# Minibinder substitutions against an OmpR/PhoB-type domain

The target was an OmpR/PhoB-type domain-containing protein from a Chloroflexota bacterium, possibly represented here by just one domain.

Target sequence: MAKRKTPQTRRKRKAKRLQAGGISLDLENRCVTKGKVTVRLTPKECALLQTFMKNGGAVLTRKFLMKEVWDTDWTEDTRTLDVHVRWLREKIEDNPSKPVYLRTVRGVGYRFEVPG

Starting minibinder, 94 residues: QSLKKLLNYISAKEMDELIQDAIIVYDGIYESEEKRKRRLKRIERKLQKLFKAENPEEVRELLEEYKRYDREGDHDKQIIVLSKIHHLIKKAQQ

Folding the sequences together gives this model.
């Protein structure tokens, strides 16, 4: 049994999970559940999905996402962002080619929304 | 001594492939050991081309940053540095 630190006074113990529209993100274990299926996320996939779910409905610019997740102001080539969005779609979309949660906003960035 | 001399060592297409392989190796889902080894060998070969080239100052500075991030294990920053080099190579090809 792992040794725990002395019990602390009452603290906010929320934000270990984010939920939206049938998607549940477990930040502690870095996995996402949709319906009955749970899949693991890489650290970057987890950070990116968290950023989207915390800002649901908002259009997040490429500049914002690169700074928030990759800690860079470099935006002349945002390929790593685009690759990770594609990987997330493969994990959360019923059809990654026609995304309904993680949508492209052409010329600007991406938006996470709950379908329906 | 321009960026055009660098094109004799590595093309924009090769830089694109290097960046893609790096993203997959350092940020992606683990592949089979065989696939990972092949990807790492491709990365190493292309990096050797960059380090062997007679690079202009801005590329040399970026390569020193790359080396520092490699020692620190900061793969995110390594990918960004490669992206900056790729941008310069694309401009030289125009």
């Amino acid at each position: 049994m792992a040794k725990r630190k002395t019990p602390q006074t009452r603290r906010k113990r929320k934000a270990k999970r984010l939920q939206a529209g049938g998607i549940s993100l477990d930040l502690e274990n870095r996995c996402v559940t949709k319906g009955k299926v749970t899949v693991r996320l890489t650290p970057k996939e987890c950070a990116l999905l968290q950023t989207f779910m915390k800002n649901g409905g908002a259009v997040l610019t490429r500049k914002f996402l690169m700074k928030e997740v990759w800690d860079t102001d470099w935006t002349e080539d945002t390929r790593t962002l685009d690759v990770h969005v594609r990987w997330l779609r493969e994990k959360i979309e019923d059809n990654p080619s026609k995304p309904v949660y993680l949508r492209t906003v052409r010329g600007v960035g991406y938006r996470f929304e709950v379908p329906g | 001594q321009s960026l055009k001399k660098l094109l004799n060592y590595i093309s924009a297409k090769e830089m694109d492939e290097l960046i893609q392989d790096a993203i997959i190796v350092y940020d992606g889902i683990y592949e089979s050991e065989e696939k990972r080894k092949r990807r790492l060998k491709r990365i190493e070969r292309k990096l050797q081309k960059l380090f062997k080239a007679e690079n202009p100052e801005e590329v040399r500075e970026l390569l020193e940053e790359y080396k520092r991030y490699d020692r620190e294990g900061d793969h995110d920053k390594q990918i960004i540095v490669l992206s900056k080099i790729h941008h310069l190579i694309k401009k030289a090809q125009q």

The site spanned target helices and loops, with aromatic residues (Trp70, Trp74, His84, Trp87) among threonines (Thr42, Thr72, Thr80) and charged residues such as Lys44 and Arg79. The binder met it with helices 2 and 5. Every structure and binding outcome described here was computed, not measured. Each trial applied substitutions to the best design so far, called the baseline.

## Trial 1: I23L, D76E, K84Q

Binder Ile23, in helix 2, lay against target Arg79, Thr80, Val83 and Trp87. In helix 5, Asp76 paired with target Lys44 and touched Trp70, while Lys84 rested on target Trp74. The variant was predicted to bind far worse.

Leu23 kept only target Arg79 and Thr80, Glu76 kept the salt bridge but lost Trp70, and Gln84 still met Trp74. Leucine's different branching may have fitted the hydrophobic surface poorly, though its effect was not isolated.

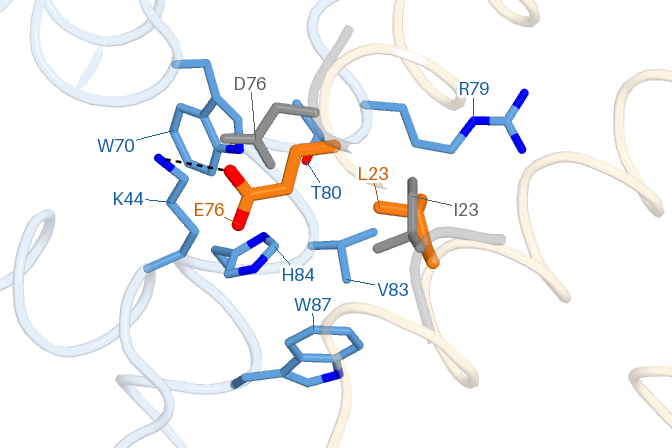
I23L and D76E near target Lys44, Arg79 and Trp87, with old side chains gray, new ones orange and target residues blue. The close-ups each come from a single predicted structure, whose polar contacts are dashed; the text counts only contacts that most of the models share.

## Trial 2: D27E, D76E, S83G

Asp27, in binder helix 2, made a backbone hydrogen bond with target Thr42 and touched His84. Asp76 met target Lys44 and Trp70, and helix 5's Ser83 hydrogen-bonded to target Trp74. Predicted binding was worse.

Glu27 gained hydrogen bonds to target Trp70 and Thr80, but Glu76 left Trp70 and Gly83 lacked the hydroxyl for bonding to Trp74. Those losses perhaps outweighed the gains.

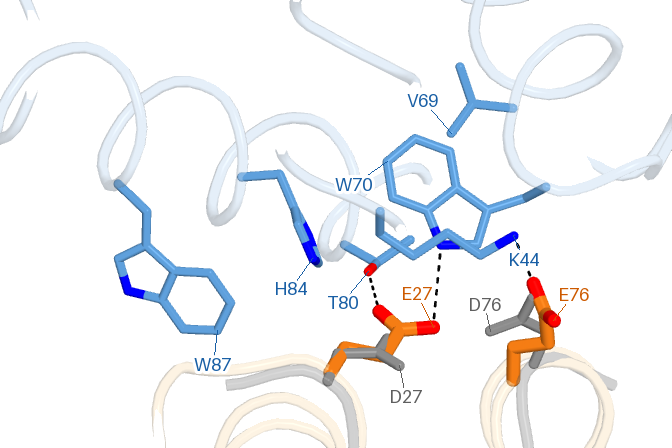
D27E and D76E near target Lys44, Trp70, Thr80 and His84.

## Trial 3: I24F, D27L

In helix 2, Ile24 leaned on target Trp87, and Asp27 met target Thr42 and His84. With both replaced, the design was predicted to bind far worse.

The binder shifted, leaving Phe24 without a lasting partner and Leu27 against target Trp87. The salt bridge to target Lys44 disappeared. Leucine may have suited the indole ring better than aspartate's polar surroundings, drawing the helix out of place.

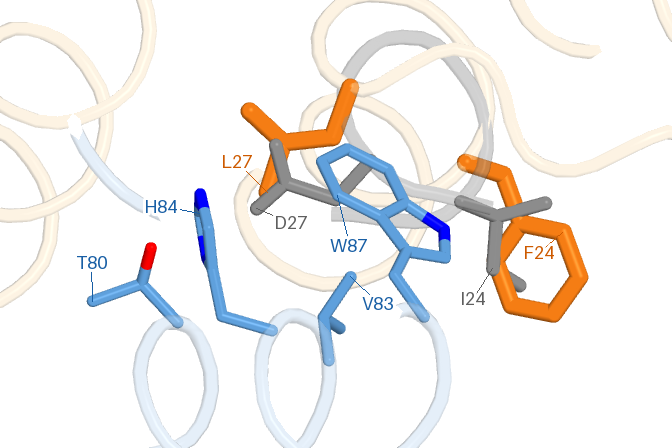
I24F and D27L near target His84 and Trp87, with the old binder overlaid on the new pose.

## Trial 4: D16Y, I24D, K77G

Asp16 in helix 2 and Lys77 in helix 5 formed salt bridges with target Arg79 and Asp71, respectively, while Ile24 touched target Trp87. This combination was predicted to bind worse.

Tyr16 stayed against target Arg79, Gly77 had no consistent contact, and Asp24 only grazed target Trp87. Losing two charge pairs and a hydrophobic contact probably contributed.

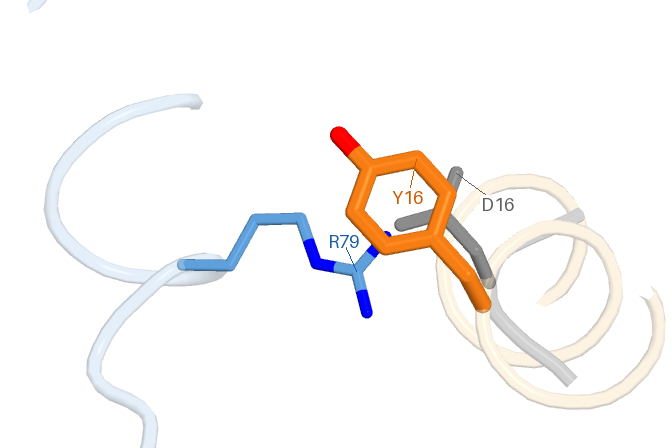
D16Y beside target Arg79.

## Trial 5: I23H, I80T

Binder Ile23 covered target Arg79, Thr80, Val83 and Trp87, and Ile80, in helix 5, sat against target Thr72 and Trp74. The prediction was for far worse binding.

The binder could not be placed reliably, so its new contacts were unknown. Making a hydrophobic residue polar on each contacting helix may have undermined both.

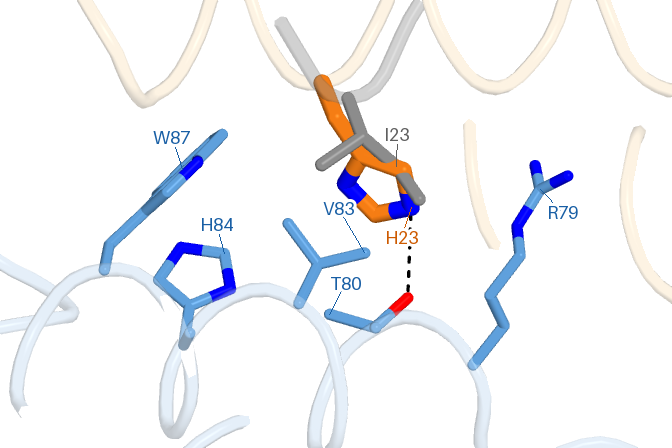
I23H with target Arg79, Thr80, Val83 and Trp87.

## Trial 6: I29P, D76W, H86S

Binder loop residue Ile29 brushed target Thr42. In helix 5, Asp76 met target Lys44 and Trp70, and His86 hydrogen-bonded to target Arg79. The variant was predicted to bind better, and all three substitutions entered the baseline.

Pro29 reached target Trp87, Trp76 lay against target Lys44, Trp70 and His84, and Ser86 had no regular partner. Binder Asp27 also gained hydrogen bonds to target Thr42 and His84. Broader packing on aromatic rings plausibly repaid the lost polar contacts, but no single substitution could be credited.

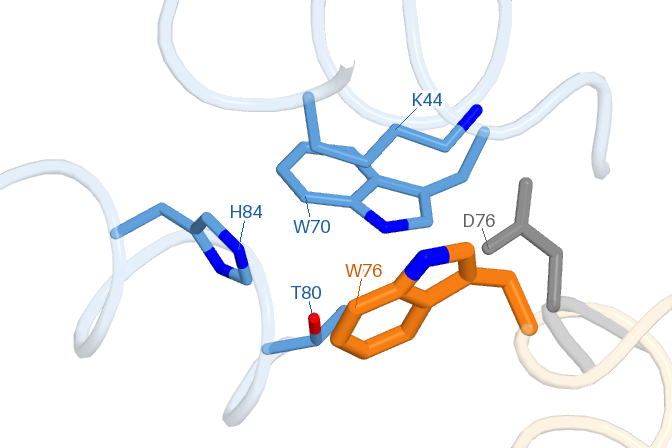
D76W among target Lys44, Trp70, Thr80 and His84.

## Trial 7: D27Q, H87Y

Binder Asp27 now hydrogen-bonded to target Thr42 and His84, while His87, in helix 5, touched target Trp74 and Glu76. Replacing them was predicted to worsen binding.

Tyr87 kept the same neighbors. Gln27 bonded to target Thr80 but lost the His84 hydrogen bond, and binder Trp76 also lost contact with that histidine. A looser fit around it was one possible cause.

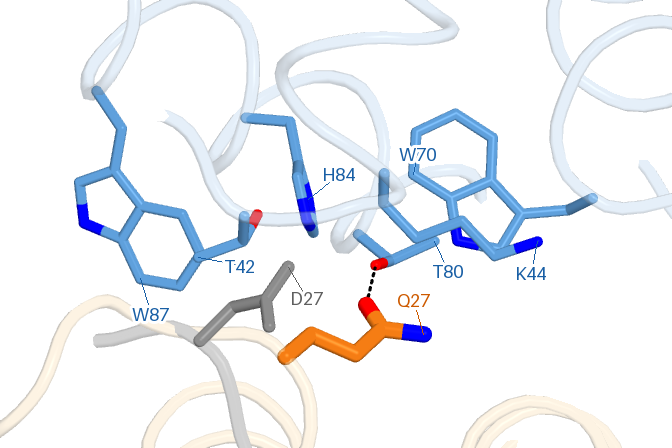
D27Q near target Thr42, Thr80 and His84.

## Trial 8: D16E, W76E

Binder Asp16 paired with target Arg79, and Trp76 spanned target Lys44, Trp70 and His84. The double glutamate variant was predicted to bind far worse.

Glu16 touched target Arg79 without a salt bridge, Glu76 engaged only target Lys44, and binder Asp27 lost hydrogen bonds to target Thr42 and His84. The new charge pair with Lys44 apparently could not offset these losses.

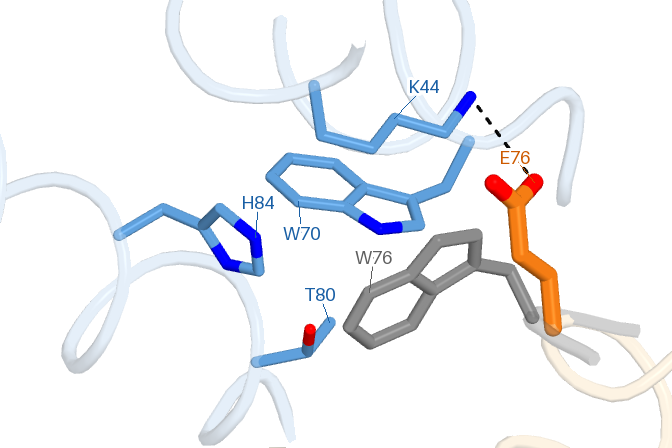
W76E near target Lys44, Trp70 and His84.

## Trial 9: G28F, K84R

Gly28, in the binder loop, skimmed target Trp87, and Lys84 lay on target Trp74. Enlarging both gave far worse predicted binding.

Arg84 retained its partner. Phe28 settled on target Trp87, while binder Ile23 and Pro29 lost that ring, suggesting that phenylalanine crowded out existing contacts. The loop may also have needed glycine's backbone freedom.

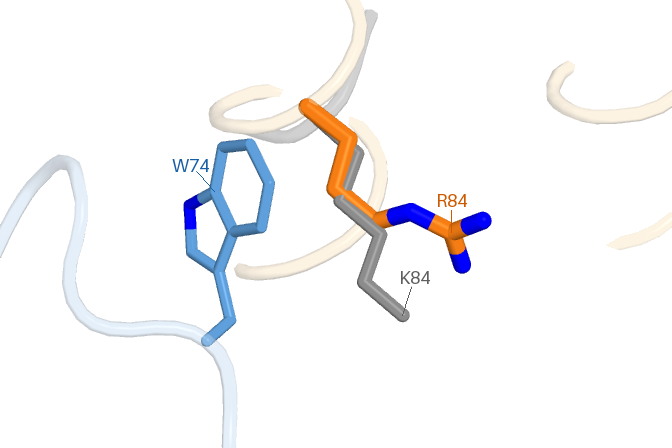
K84R beside target Trp74.

## Trial 10: D16E, D27S

Binder Asp16 held target Arg79 through a salt bridge and a backbone hydrogen bond, and Asp27 bonded to target Thr42 and His84. The resulting design was predicted to bind far worse.

Glu16 kept the bridge but approached the like charge of target Asp77. Ser27 touched only target Trp87. Repulsion and serine's short reach could both have mattered.

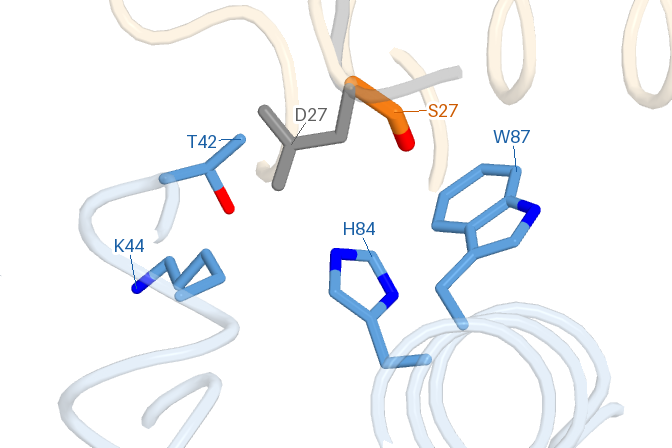
D27S near target Thr42, His84 and Trp87.

## Trial 11: D27Y, G28Y, H87V

Binder Asp27 bonded to target Thr42 and His84, Gly28 grazed target Trp87, and His87 met target Trp74 and Glu76. Binding was predicted to be far worse.

Val87 kept both neighbors. The two tyrosines contacted target Trp87 as binder Ile23 and Pro29 lost it, and position 27 no longer made hydrogen bonds. As in trial 9, added bulk seemed to displace useful packing.

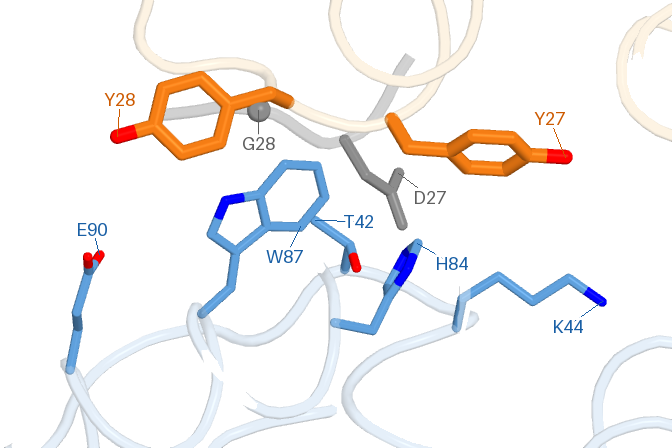
D27Y and G28Y near target Lys44, His84 and Trp87.

## Trial 12: D27E, I80V

Binder Asp27 bonded to target Thr42 and His84, and Ile80 touched target Thr72 and Trp74. This variant was predicted to bind better and became the baseline, carrying both substitutions forward.

The longer Glu27 hydrogen-bonded to target Trp70 and Thr80, and Val80 kept target Trp74. Binder Trp76 exchanged target Lys44 and His84 for Met66, Thr72 and a hydrogen bond to the Trp70 backbone, perhaps using room left by the smaller valine. D27E had accompanied a worse prediction in trial 2, so the surrounding substitutions appeared to matter.

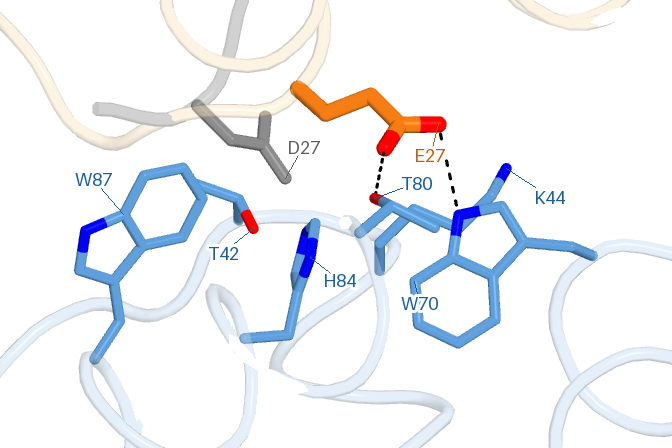
D27E among target Thr42, Trp70, Thr80 and His84.

## Trial 13: I19D, E27Y, S83V

Ile19, in helix 2, rested on target Arg79. Glu27 bonded to target Thr42, Trp70 and Thr80, and Ser83 to target Trp74 and Asp77. The triple variant was predicted to bind far worse.

No dependable arrangement of the complex emerged. Removing a hydrophobic contact together with two hydrogen-bonding side chains was a plausible cause, though there were no contacts to confirm it.

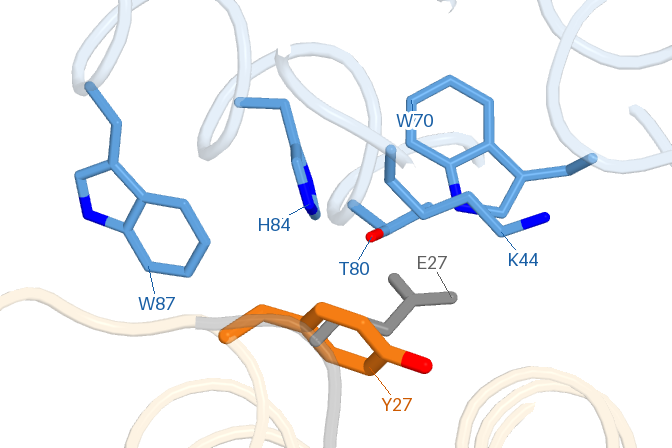
E27Y with target Trp70, Thr80 and His84.

## Trial 14: E27Q, D70E, W76D

Binder Glu27 bonded to target Thr42, Trp70 and Thr80, and Trp76 nestled among target Met66, Trp70, Thr72 and Thr80. Asp70, in binder helix 4, had no stable target contact. Predicted binding was about the same, and the baseline stayed.

Gln27 preserved those hydrogen bonds, and Glu70 remained unengaged. Binder Asp76 and Lys77 formed salt bridges with target Lys44 and Asp71, respectively, which may have compensated for the missing tryptophan.

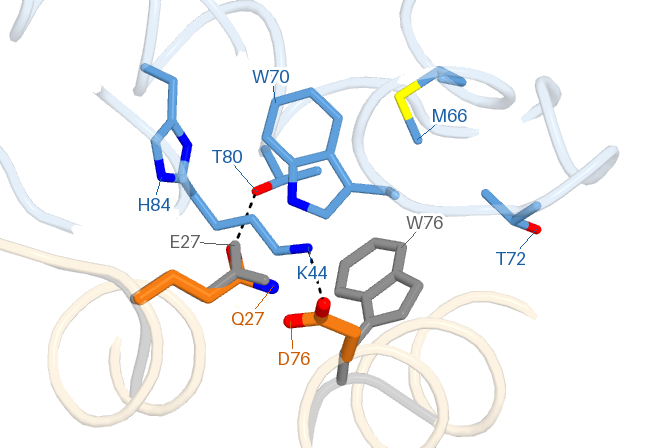
E27Q and W76D near target Lys44, Met66, Trp70 and Thr80.

## Trial 15: E27D, S83T

Binder Glu27 reached target Trp70 and Thr80, while Ser83 bonded to target Trp74 and Asp77. These substitutions were predicted to make binding far worse.

Asp27 bonded to target His84 instead, and Thr83 lost the hydrogen bond to target Asp77. Binder Trp76 also lost target Met66 and the Trp70 backbone bond. Two conservative changes thus seemed enough to unsettle a linked set of contacts.

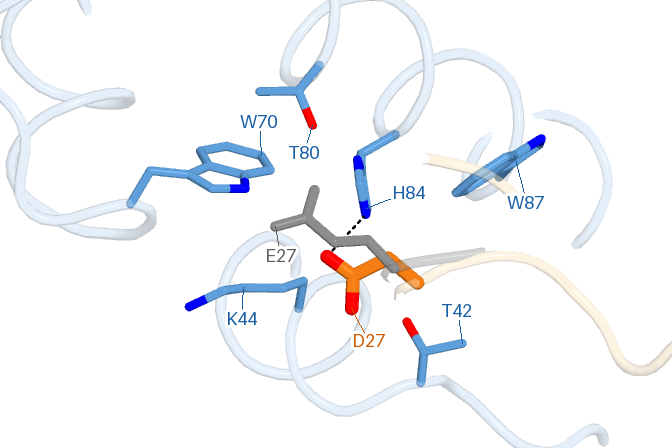
E27D near target Trp70, Thr80 and His84.

## Trial 16: W76D, V80I

Binder Trp76 contacted target Met66, Trp70, Thr72 and Thr80, and Val80 touched target Trp74. The variant was predicted to bind about equally well and was not carried forward.

Asp76 paired with target Lys44, Ile80 regained target Thr72, and binder Ile23 recovered target Val83 and Trp87. With Glu27 present, the original residues at 76 and 80 appeared to be a comparable alternative.

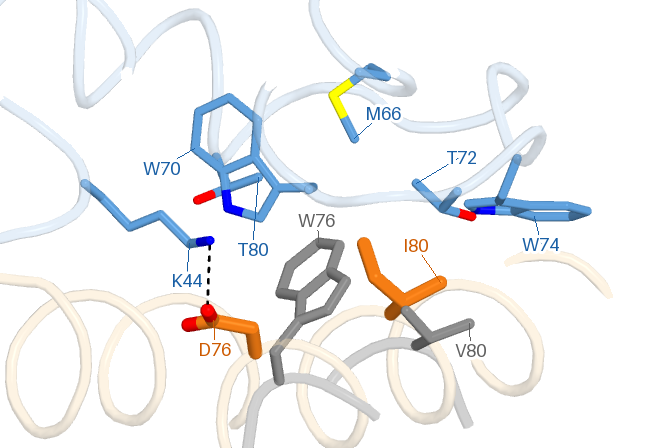
W76D and V80I near target Lys44, Trp70, Thr72 and Trp74.

## Trial 17: E27R, S83I

Binder Glu27 hydrogen-bonded to target Thr42, Trp70 and Thr80, and Ser83 to target Trp74 and Asp77. Far worse binding was predicted after their replacement.

The binder moved, with Arg27 lying on target Trp87 and pairing with Glu90. Ile83 touched target Trp74, Asp77 and Arg79 without hydrogen bonds. The new salt bridge probably could not replace the polar contacts lost on both helices.

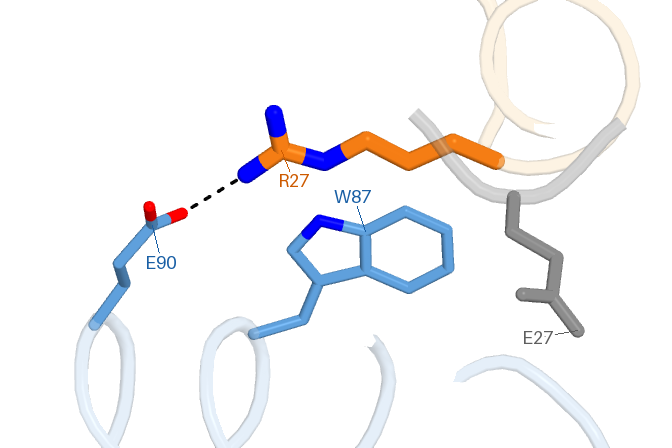
E27R near target Trp87 and Glu90, with the old binder overlaid on the new pose.

## Trial 18: I23T, I24G, K84E

Binder Ile23 lay on target Arg79 and Thr80, Ile24 on target Trp87, and Lys84 on target Trp74. This design was predicted to bind far worse.

Its placement was too uncertain to assign contacts. Losing both isoleucines likely stripped hydrophobic surface from helix 2, and glycine may have destabilized the helix itself.

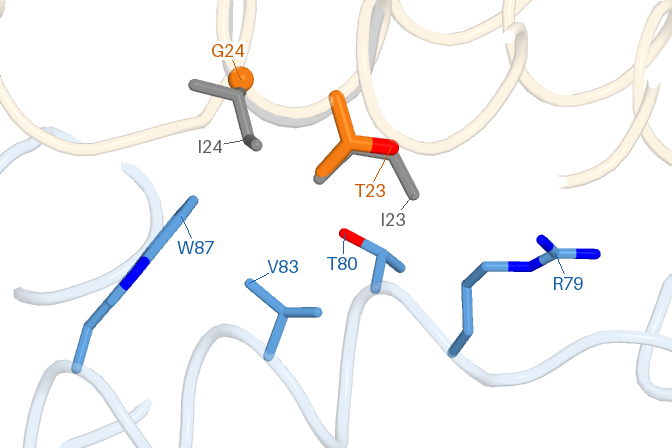
I23T and I24G near target Arg79, Thr80 and Trp87, with the variant overlaid on the earlier design's pose.

## The best design

The design from trial 12 was best overall, carrying D27E, I29P, D76W, I80V and H86S. It was predicted to bind better than the start, with a confidently modelled interface.

Final sequence: QSLKKLLNYISAKEMDELIQDAIIVYEGPYESEEKRKRRLKRIERKLQKLFKAENPEEVRELLEEYKRYDREGDHWKQIVVLSKISHLIKKAQQ

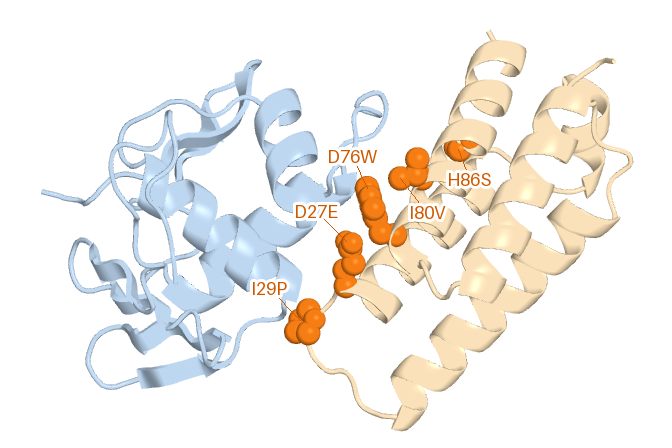
The final complex, with the target pale blue, the binder pale orange and side chains that differ from the start as orange spheres.

## What the target wanted from a binder

Because substitutions came in groups, preferences at single positions remained inferences. On binder helix 2, the predictions favored Asp16 and Ile19 against target Arg79, with isoleucines at 23 and 24 covering target Thr80 and Trp87. Position 27 suited a long polar side chain reaching target Trp70 and Thr80: glutamate, or glutamine in one setting. The adjoining loop did best with Gly28 and Pro29.

On helix 5, they favored either Trp76 with Val80, packing around target Trp70, or Asp76 paired with target Lys44. Binder Ser83 supplied a small hydroxyl for target Trp74 and Asp77, while binder positions 80, 84 and 87 packed around that tryptophan.

The changes to avoid, judging by the predictions, were polar replacements for the interface isoleucines, aromatic bulk at 27 or 28, leucine, serine or arginine at 27, glutamate at 16 or 76, and any of the tested replacements for Ser83.